# Fitting a minibinder to acyl carrier protein

The surface this binder covered was mostly one helix and its neighbouring turns and loops, where a strip of hydrophobic side chains ran between aspartates and glutamates. It belonged to the acyl carrier protein of Deinococcus geothermalis.

Target sequence: MATFDEVKEVIVDKLGVDADKVTPEARFVEDLGADSLETVELIMGLEDKFGISISDEDAEKIRTVQAAVDYIGSKQ

Starting minibinder, 93 residues long: MRFVRRVHYYFTELGHADEFRALIRSALREAPELAERRGYRGVSESEVEEIVDAIAEEVLRLVEEYPGLVTVEDARRVFEENMAYWVERVASR

Predicted complex (target, then binder):
Amino acid sequence: MATFDEVKEVIVDKLGVDADKVTPEARFVEDLGADSLETVELIMGLEDKFGISISDEDAEKIRTVQAAVDYIGSKQ
Amino acid sequence: MRFVRRVHYYFTELGHADEFRALIRSALREAPELAERRGYRGVSESEVEEIVDAIAEEVLRLVEEYPGLVTVEDARRVFEENMAYWVERVASR
């Protein structure tokens, strides 16, 4: 089961951002400064940590921390 | 960038993730610069991603045809050979 804290760990690891900036409303690109490749690597990190496969269509919709948490919850 | 992601997994499994990351970052910088040098309109971030991902699809086809034999240098050559074509195709729309 995905918790906010588990998703936050992946985000901090993949984006190299301060943990206190990772709020549910934070946008990966606009608020956390992720570039195009970091976004790809974040999705890969989520797939690896939670043992899921994220389609390209779904990956495009995962733009905030809460969206990531919600998506992973829907797949577990 | 779905094809970039698939090619990234391939090179990560072979221990070449850092080299592949460098290639993709270079391609992301080059696409808008080439569009400007050629006198096209500016391309958006999503268009740059489209260009790079289209070329990554060509790399993935090689990976699928020759599993385990495609090197980062092979991928670099595919990017070098196809960048101008995809920049023109996207930036001329």
């Amino acid at each position: 089961m995905a918790t906010f804290d588990e998703v936050k760990e992946v985000i901090v690891d993949k984006l190299g951002v301060d943990a206190d900036k990772v709020t549910p409303e934070a946008r990966f690109v606009e608020d956390l400064g992720a570039d195009s490749l970091e976004t790809v690597e974040l999705i890969m990190g989520l797939e690896d940590k939670f043992g899921i496969s994220i389609s390209d269509e779904d990956a495009e919709k995962i733009r905030t921390v809460q969206a990531a948490v919600d998506y992973i919850g829907s797949k577990q | 960038m779905r094809f970039v992601r698939r090619v990234h997994y391939y090179f990560t499994e072979l221990g070449h993730a850092d080299e592949f990351r460098a290639l993709i970052r270079s391609a992301l910088r080059e696409a808008p610069e080439l569009a400007e040098r050629r006198g096209y309109r500016g391309v958006s971030e999503s268009e740059v991603e489209e260009i790079v991902d289209a070329i990554a699809e060509e790399v993935l086809r090689l990976v699928e045809e020759y599993p385990g034999l495609v090197t980062v240098e092979d991928a670099r050559r595919v990017f070098e050979e196809n960048m101008a074509y995809w920049v023109e195709r996207v930036a001329s729309r």

Every structure and every verdict on binding here was computed rather than measured.

The target's Leu37, Val40, Ile43 and Met44 formed the strip, with Asp35, Glu41, Glu47, Asp48 and Asp56 around it. The binder met them mainly with its first two helices. Each trial made replacements in the best binder so far, called the parent.

## Trial 1: Arg2 to His, Tyr9 to Asn

With Arg2 to His and Tyr9 to Asn, interaction with the target was predicted to be strongly disfavoured. In the binder's first helix, Arg2 had formed a salt bridge with target Asp56, while Tyr9 had rested on target Met44 and hydrogen-bonded to Glu47. The variant could not be placed reliably, and neither replacement could be blamed alone. The parent stayed.

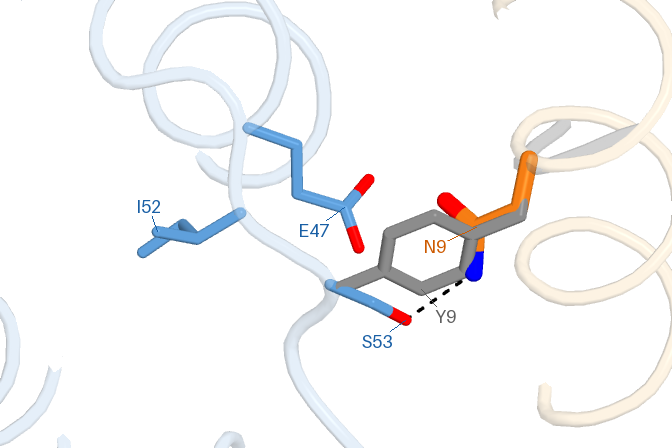
Tyr9 to Asn near target Glu47, Ile52 and Ser53, with the parent laid onto the new pose (old side chain gray, new orange, target residues blue). The close-ups each come from a single predicted structure, whose polar contacts are dashed; the text follows the consensus of the predictions, so the two can differ.

## Trial 2: Arg21 to Ala, Ala54 to Arg

Incorporating Arg21 to Ala and Ala54 to Arg was predicted to boost affinity slightly. In the second helix, Arg21 had leaned on target Leu37 and paired with Glu41, whereas alanine only grazed them. Binder position 54, in the third helix, made no lasting contact either way. The contacts did not explain the gain, but both replacements were carried forward.

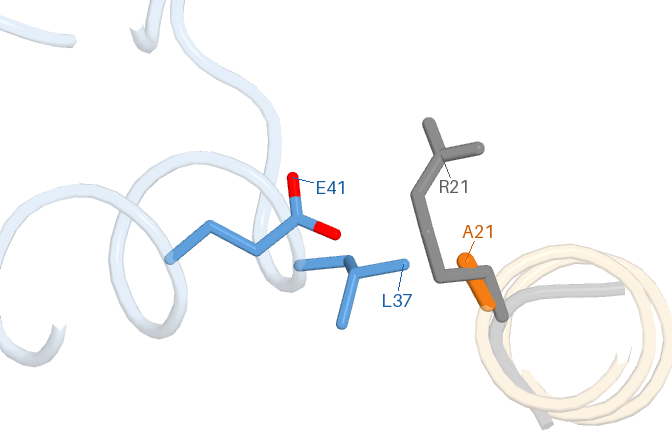
Arg21 to Ala beside target Leu37 and Glu41.

## Trial 3: Ile24 to Leu

As a result of Ile24 to Leu, much predicted affinity was lost. Both isomers packed against target Leu37 from the second helix. Elsewhere, binder His8 stopped packing against target Glu41, and binder Asp53 came near the like-charged target Asp56. The different branching may have shifted how the binder sat, so even this conservative swap mattered. Isoleucine stayed.

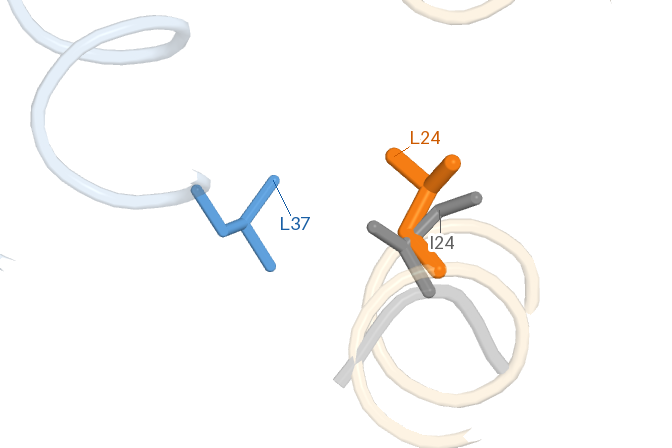
Ile24 to Leu beside target Leu37.

## Trial 4: Arg2 to Asn, Arg5 to His

With Arg2 to Asn and Arg5 to His present, the binder's hold was expected to loosen greatly. From the first helix, Arg5 had lain across target Val40, Ile43 and Met44, formed salt bridges with Glu47 and Asp56, and hydrogen-bonded to the target backbone at Ile54. Removing positive charges opposite an acidic patch plausibly explained why no dependable pose emerged. Both replacements were dropped.

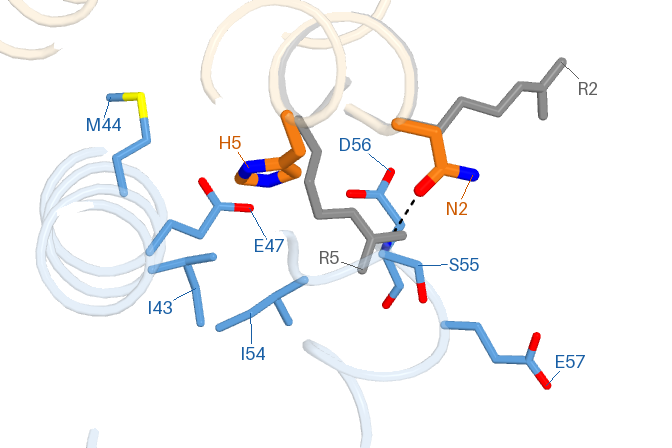
Arg2 to Asn and Arg5 to His near target Met44, Glu47 and Asp56, with the parent laid onto the new pose.

## Trial 5: Arg5 to Asn, His8 to Val

The call for Arg5 to Asn with His8 to Val was that predicted binding went far down. His8, a helical turn beyond Arg5, had hydrogen-bonded to target Glu41 and touched Met44. Valine's side chain cannot make that bond, and asparagine lacks arginine's reach and charge. Either could have mattered, but the pose was too uncertain to interpret. The parent stood.

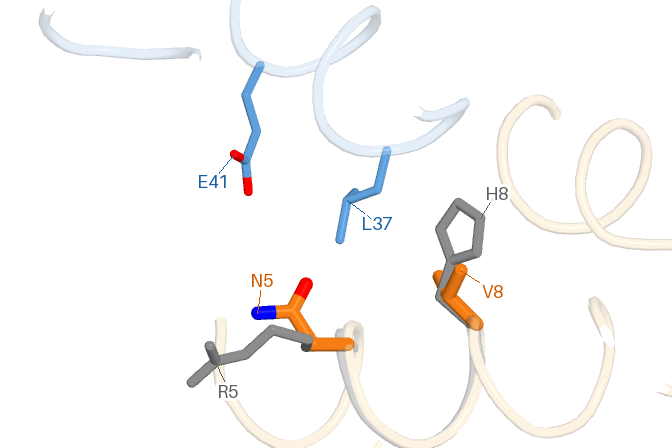
Arg5 to Asn and His8 to Val near target Leu37 and Glu41, with the parent laid onto the new pose.

## Trial 6: Glu49 to Gln

Versus the parent, the Glu49 to Gln variant was predicted to be the weaker binder. This third-helix position kept its packing and hydrogen bond with target Ser36. Binder Arg25 gained a salt bridge to target Glu41, while binder His8 lost its packing there. These mixed changes offered no clear explanation, and glutamate was retained.

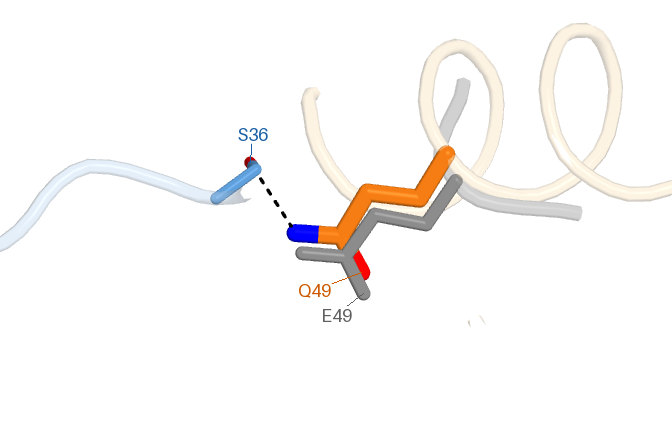
Glu49 to Gln beside target Ser36.

## Trial 7: Tyr9 to Lys, Leu14 to Arg

With Tyr9 to Lys and Leu14 to Arg, the modelled interaction was essentially unaffected. Lysine still lay against target Met44 and exchanged tyrosine's hydrogen bond to Glu47 for a salt bridge, suggesting that the aromatic ring was dispensable. Position 14, further along the first helix, made no steady contact. Neither replacement was kept.

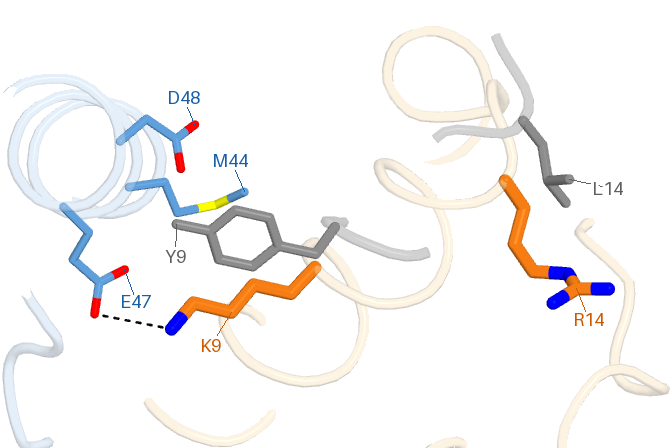
Tyr9 to Lys and Leu14 to Arg, with target Met44, Glu47 and Asp48.

## Trial 8: Arg61 to Asp, Val78 to Ile

Incorporating Arg61 to Asp and Val78 to Ile left predicted affinity about the same. These positions, in the third and fourth helices, did not engage the target before or after, which probably explained why even a charge reversal was tolerated. The parent remained.

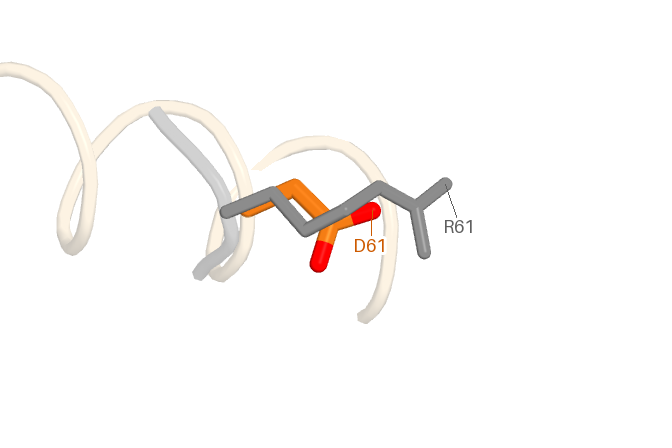
Arg61 to Asp, with no target residue close enough to draw.

## Trial 9: Met1 to Tyr, Thr12 to Phe

As a result of Met1 to Tyr and Thr12 to Phe, computed affinity fell steeply. Met1, at the binder's tip, had nestled against target Ser36 and Val40, and Thr12 in the first helix had brushed target Met44. The rigid aromatic rings may have fitted poorly, though no trustworthy pose was available to show it. Both were discarded.

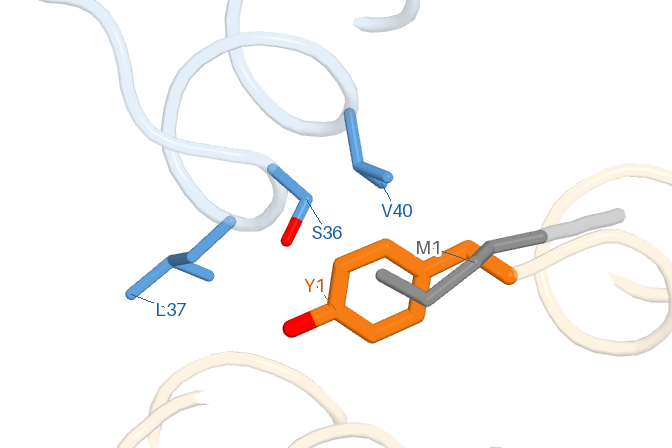
Met1 to Tyr near target Ser36, Leu37 and Val40.

## Trial 10: Met1 to Thr, Thr12 to Phe

With Met1 to Thr and Thr12 to Phe in place, the predicted hold loosened sharply. The binder adopted a different pose, with Thr1 just reaching target Glu41 and Phe12 making no steady contact. Because both Met1 variants carried Phe12, the cost of losing methionine could not be separated from that of adding the ring. The parent stayed.

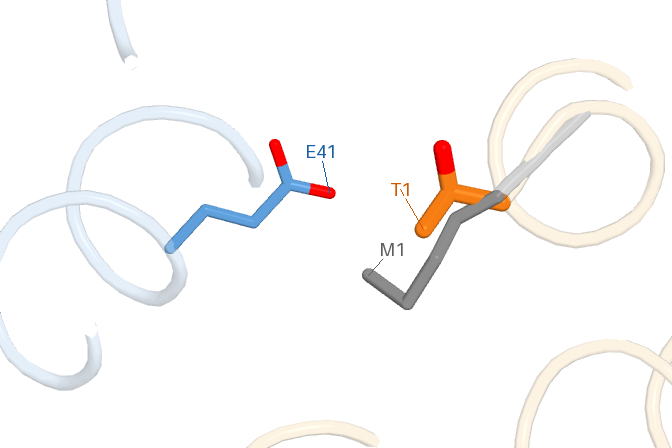
Met1 to Thr near target Glu41, with the parent laid onto the new pose.

## Trial 11: Tyr9 to Lys, Asp74 to Glu

For Tyr9 to Lys with Asp74 to Glu, the call was that predicted binding stayed flat. Lysine again touched target Met44 and paired with Glu47, while position 74 in the fourth helix remained out of contact. This supported lysine as an even trade for tyrosine, and neither replacement was adopted.

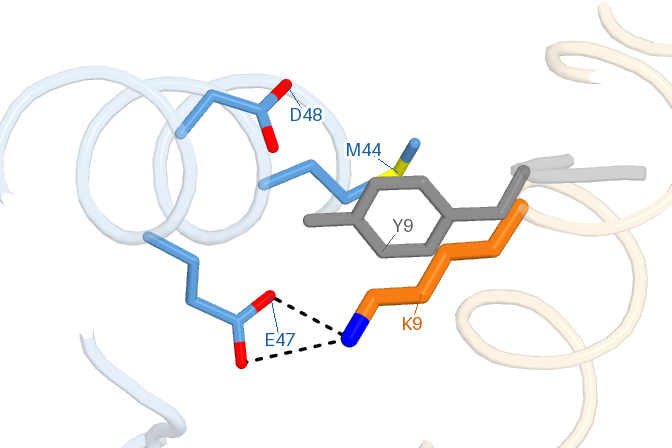
Tyr9 to Lys beside target Met44, Glu47 and Asp48.

## Trial 12: Ala21 to Val

Versus the parent, the Ala21 to Val variant was modelled as much the weaker binder. Valine packed against target Leu37, but binder Met1 and Leu28 lost their packing on target Ser36, as did binder His8 on target Glu41. Size alone seemed an unlikely cause, since arginine had been tolerated here. Valine's branching close to the backbone may instead have nudged the interface out of register. Alanine stayed.

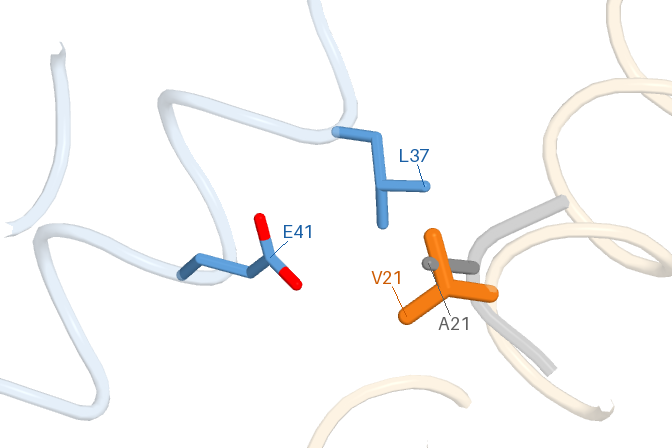
Ala21 to Val beside target Leu37 and Glu41.

## Trial 13: Arg5 to Val

With Arg5 to Val, interaction was predicted to be heavily disfavoured. The binder moved to another pose, where valine merely skimmed target Leu37. This single replacement isolated the importance of Arg5, which was kept. Its value probably lay in combining a long hydrocarbon stem for the strip with a charged tip for target Glu47 and Asp56.

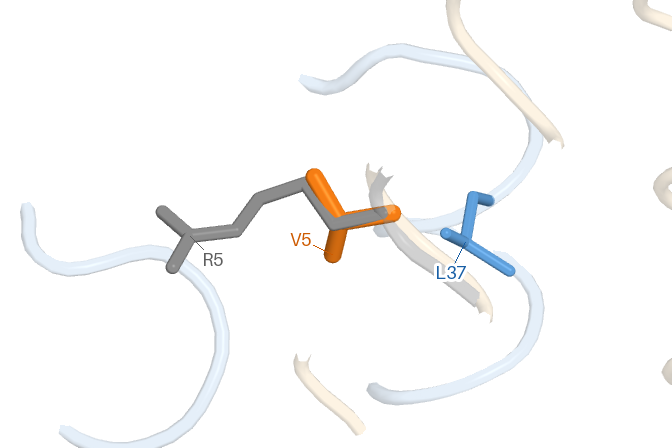
Arg5 to Val near target Leu37, with the parent laid onto the new pose.

## Trial 14: Ile24 to Tyr, Glu49 to Ser

Incorporating Ile24 to Tyr and Glu49 to Ser greatly reduced predicted affinity. In an altered pose, tyrosine reached target Leu37, Val40 and Glu41, hydrogen-bonding to the last, while the short serine lost contact with target Ser36. Richer contact at one position evidently did not ensure a better overall fit. Neither replacement went forward.

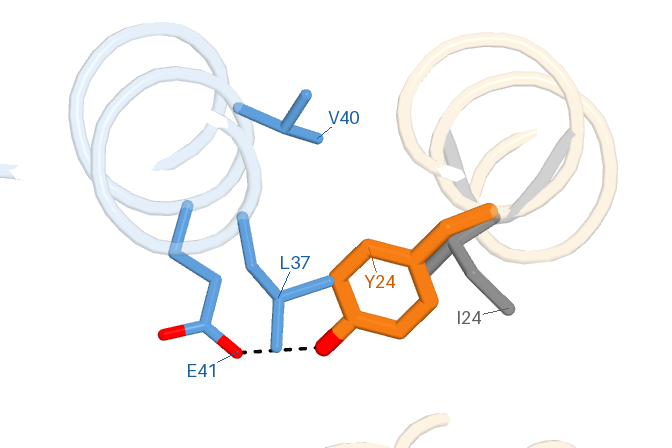
Ile24 to Tyr near target Leu37, Val40 and Glu41, with the parent laid onto the new pose.

## Trial 15: His8 to Ile, Glu49 to Thr

As a result of His8 to Ile and Glu49 to Thr, a great deal of expected affinity was lost. Isoleucine still touched target Met44 but gave up the hydrogen bond to Glu41, and threonine scarcely reached target Ser36. New salt bridges from binder Arg2 to target Glu60 and binder Arg25 to target Glu41 apparently could not compensate. The parent stood.

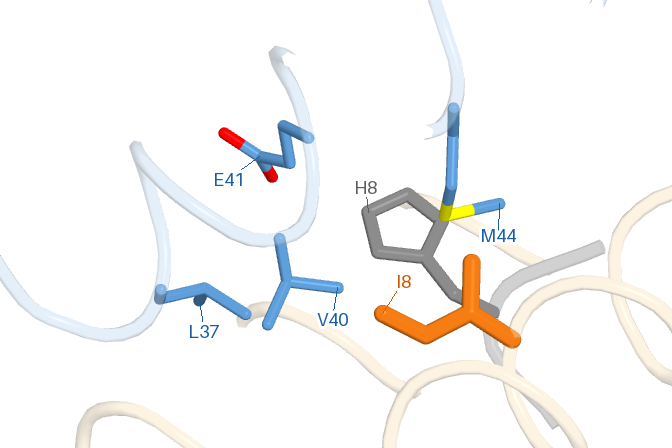
His8 to Ile among target Leu37, Val40, Glu41 and Met44.

## Trial 16: His8 to Tyr, Val78 to Ile

Provided His8 to Tyr and Val78 to Ile were present, the binder's hold was predicted to tighten. Tyrosine preserved the hydrogen bond to target Glu41 and the packing on Met44, and also reached Leu37. Binder Arg25 gained a salt bridge to target Glu41.

Ile78 made no steady contact and had appeared in a neutral pair in trial 8, so tyrosine was the likelier cause. Its larger ring could cover more of the strip while still offering a hydrogen-bond donor. Both replacements were carried forward.

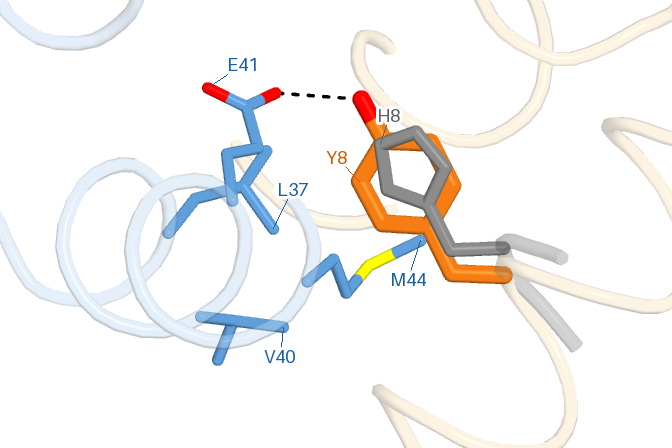
His8 to Tyr among target Leu37, Val40, Glu41 and Met44.

## Trial 17: Arg2 to Lys, Ala21 to Phe

The call for Arg2 to Lys with Ala21 to Phe was that computed binding went sharply down. No convincing pose emerged. Lysine kept the positive charge that had faced target Asp56, so crowding by phenylalanine near target Leu37 was a reasonable suspect, though the effects were not separated. Both were dropped.

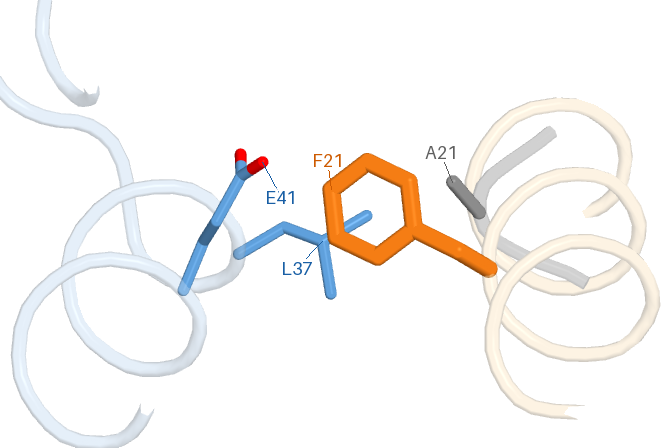
Ala21 to Phe near target Leu37 and Glu41.

## Trial 18: Tyr9 to Arg

Versus the parent, the Tyr9 to Arg variant was predicted to be a slightly stronger binder. Tyrosine had packed against target Met44 and hydrogen-bonded to Glu47. Arginine kept that packing, bonded to the Met44 backbone, and formed salt bridges with both Glu47 and Asp48. Its broad guanidinium group may have given it the edge, since lysine had paired only with Glu47. Arg9 was carried forward.

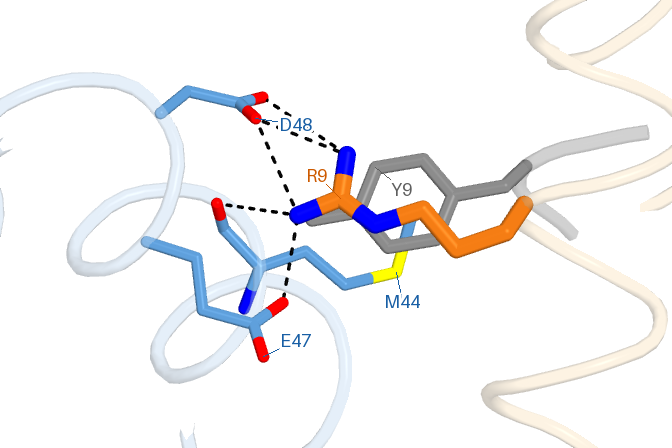
Tyr9 to Arg beside target Met44, Glu47 and Asp48.

## Trial 19: Arg9 to Leu, Val87 to Ile

With Arg9 to Leu and Val87 to Ile, interaction was predicted to be disfavoured. Leucine retained the packing on target Met44 but lost the salt bridges and backbone hydrogen bond. Position 87 in the fourth helix had no steady contact, so the missing polar interactions were the more plausible cause. Neither replacement was kept.

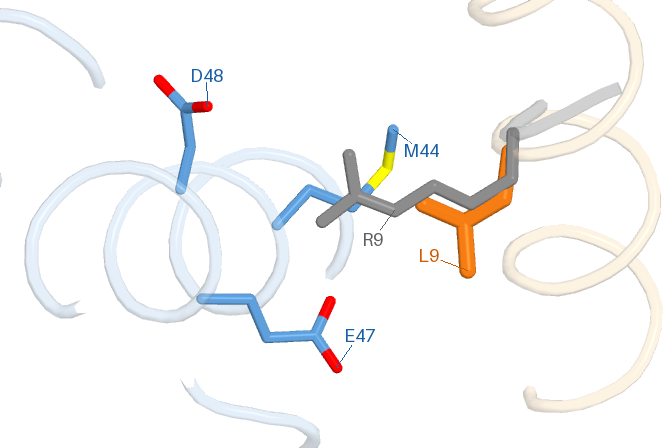
Arg9 to Leu beside target Met44, Glu47 and Asp48.

## What this target wants from a binder

The best design came from trial 18: MRFVRRVYRYFTELGHADEFAALIRSALREAPELAERRGYRGVSESEVEEIVDRIAEEVLRLVEEYPGLVTVEDARRIFEENMAYWVERVASR

It carried His8 to Tyr, Tyr9 to Arg, Arg21 to Ala, Ala54 to Arg and Val78 to Ile. Its interface was modelled with confidence, and its predicted binding was far better than the starting design's.

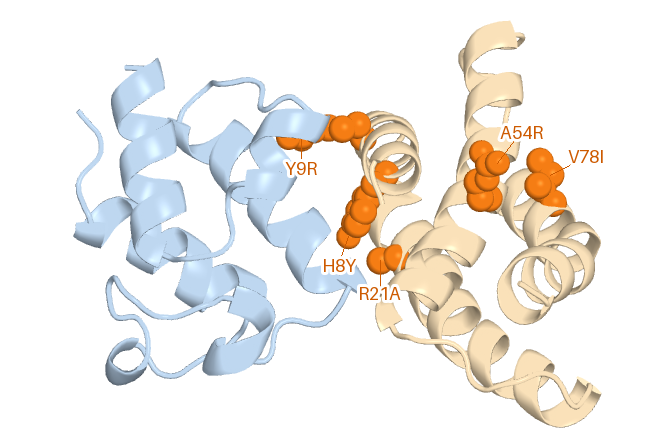
The final complex, with the target pale blue, the binder pale orange and the side chains that differ from the start as orange spheres.

The predictions favoured first-helix side chains that could both cover the hydrophobic strip and bond to its acidic border. Binder Arg5 did so by reaching target Glu47 and Asp56. Position 8 fared best as tyrosine, spanning target Leu37 and Met44 while bonding to Glu41. Position 9 accepted tyrosine or lysine, with a slight preference for arginine facing target Glu47 and Asp48.

Around target Leu37, the predictions favoured binder Ile24 and Ala21, with Arg25 bridging to target Asp35 and Glu41. Glutamate was preferred at binder position 49, against target Ser36. Binder Met1 and Arg2 also seemed worth keeping, although neither was replaced alone.

The changes to avoid, by these predictions, were shortening Arg5, putting purely hydrophobic side chains at binder positions 8 or 9, and introducing new branching or rings at 21 or 24. Beside target Leu37, even isoleucine to leucine carried a large predicted cost.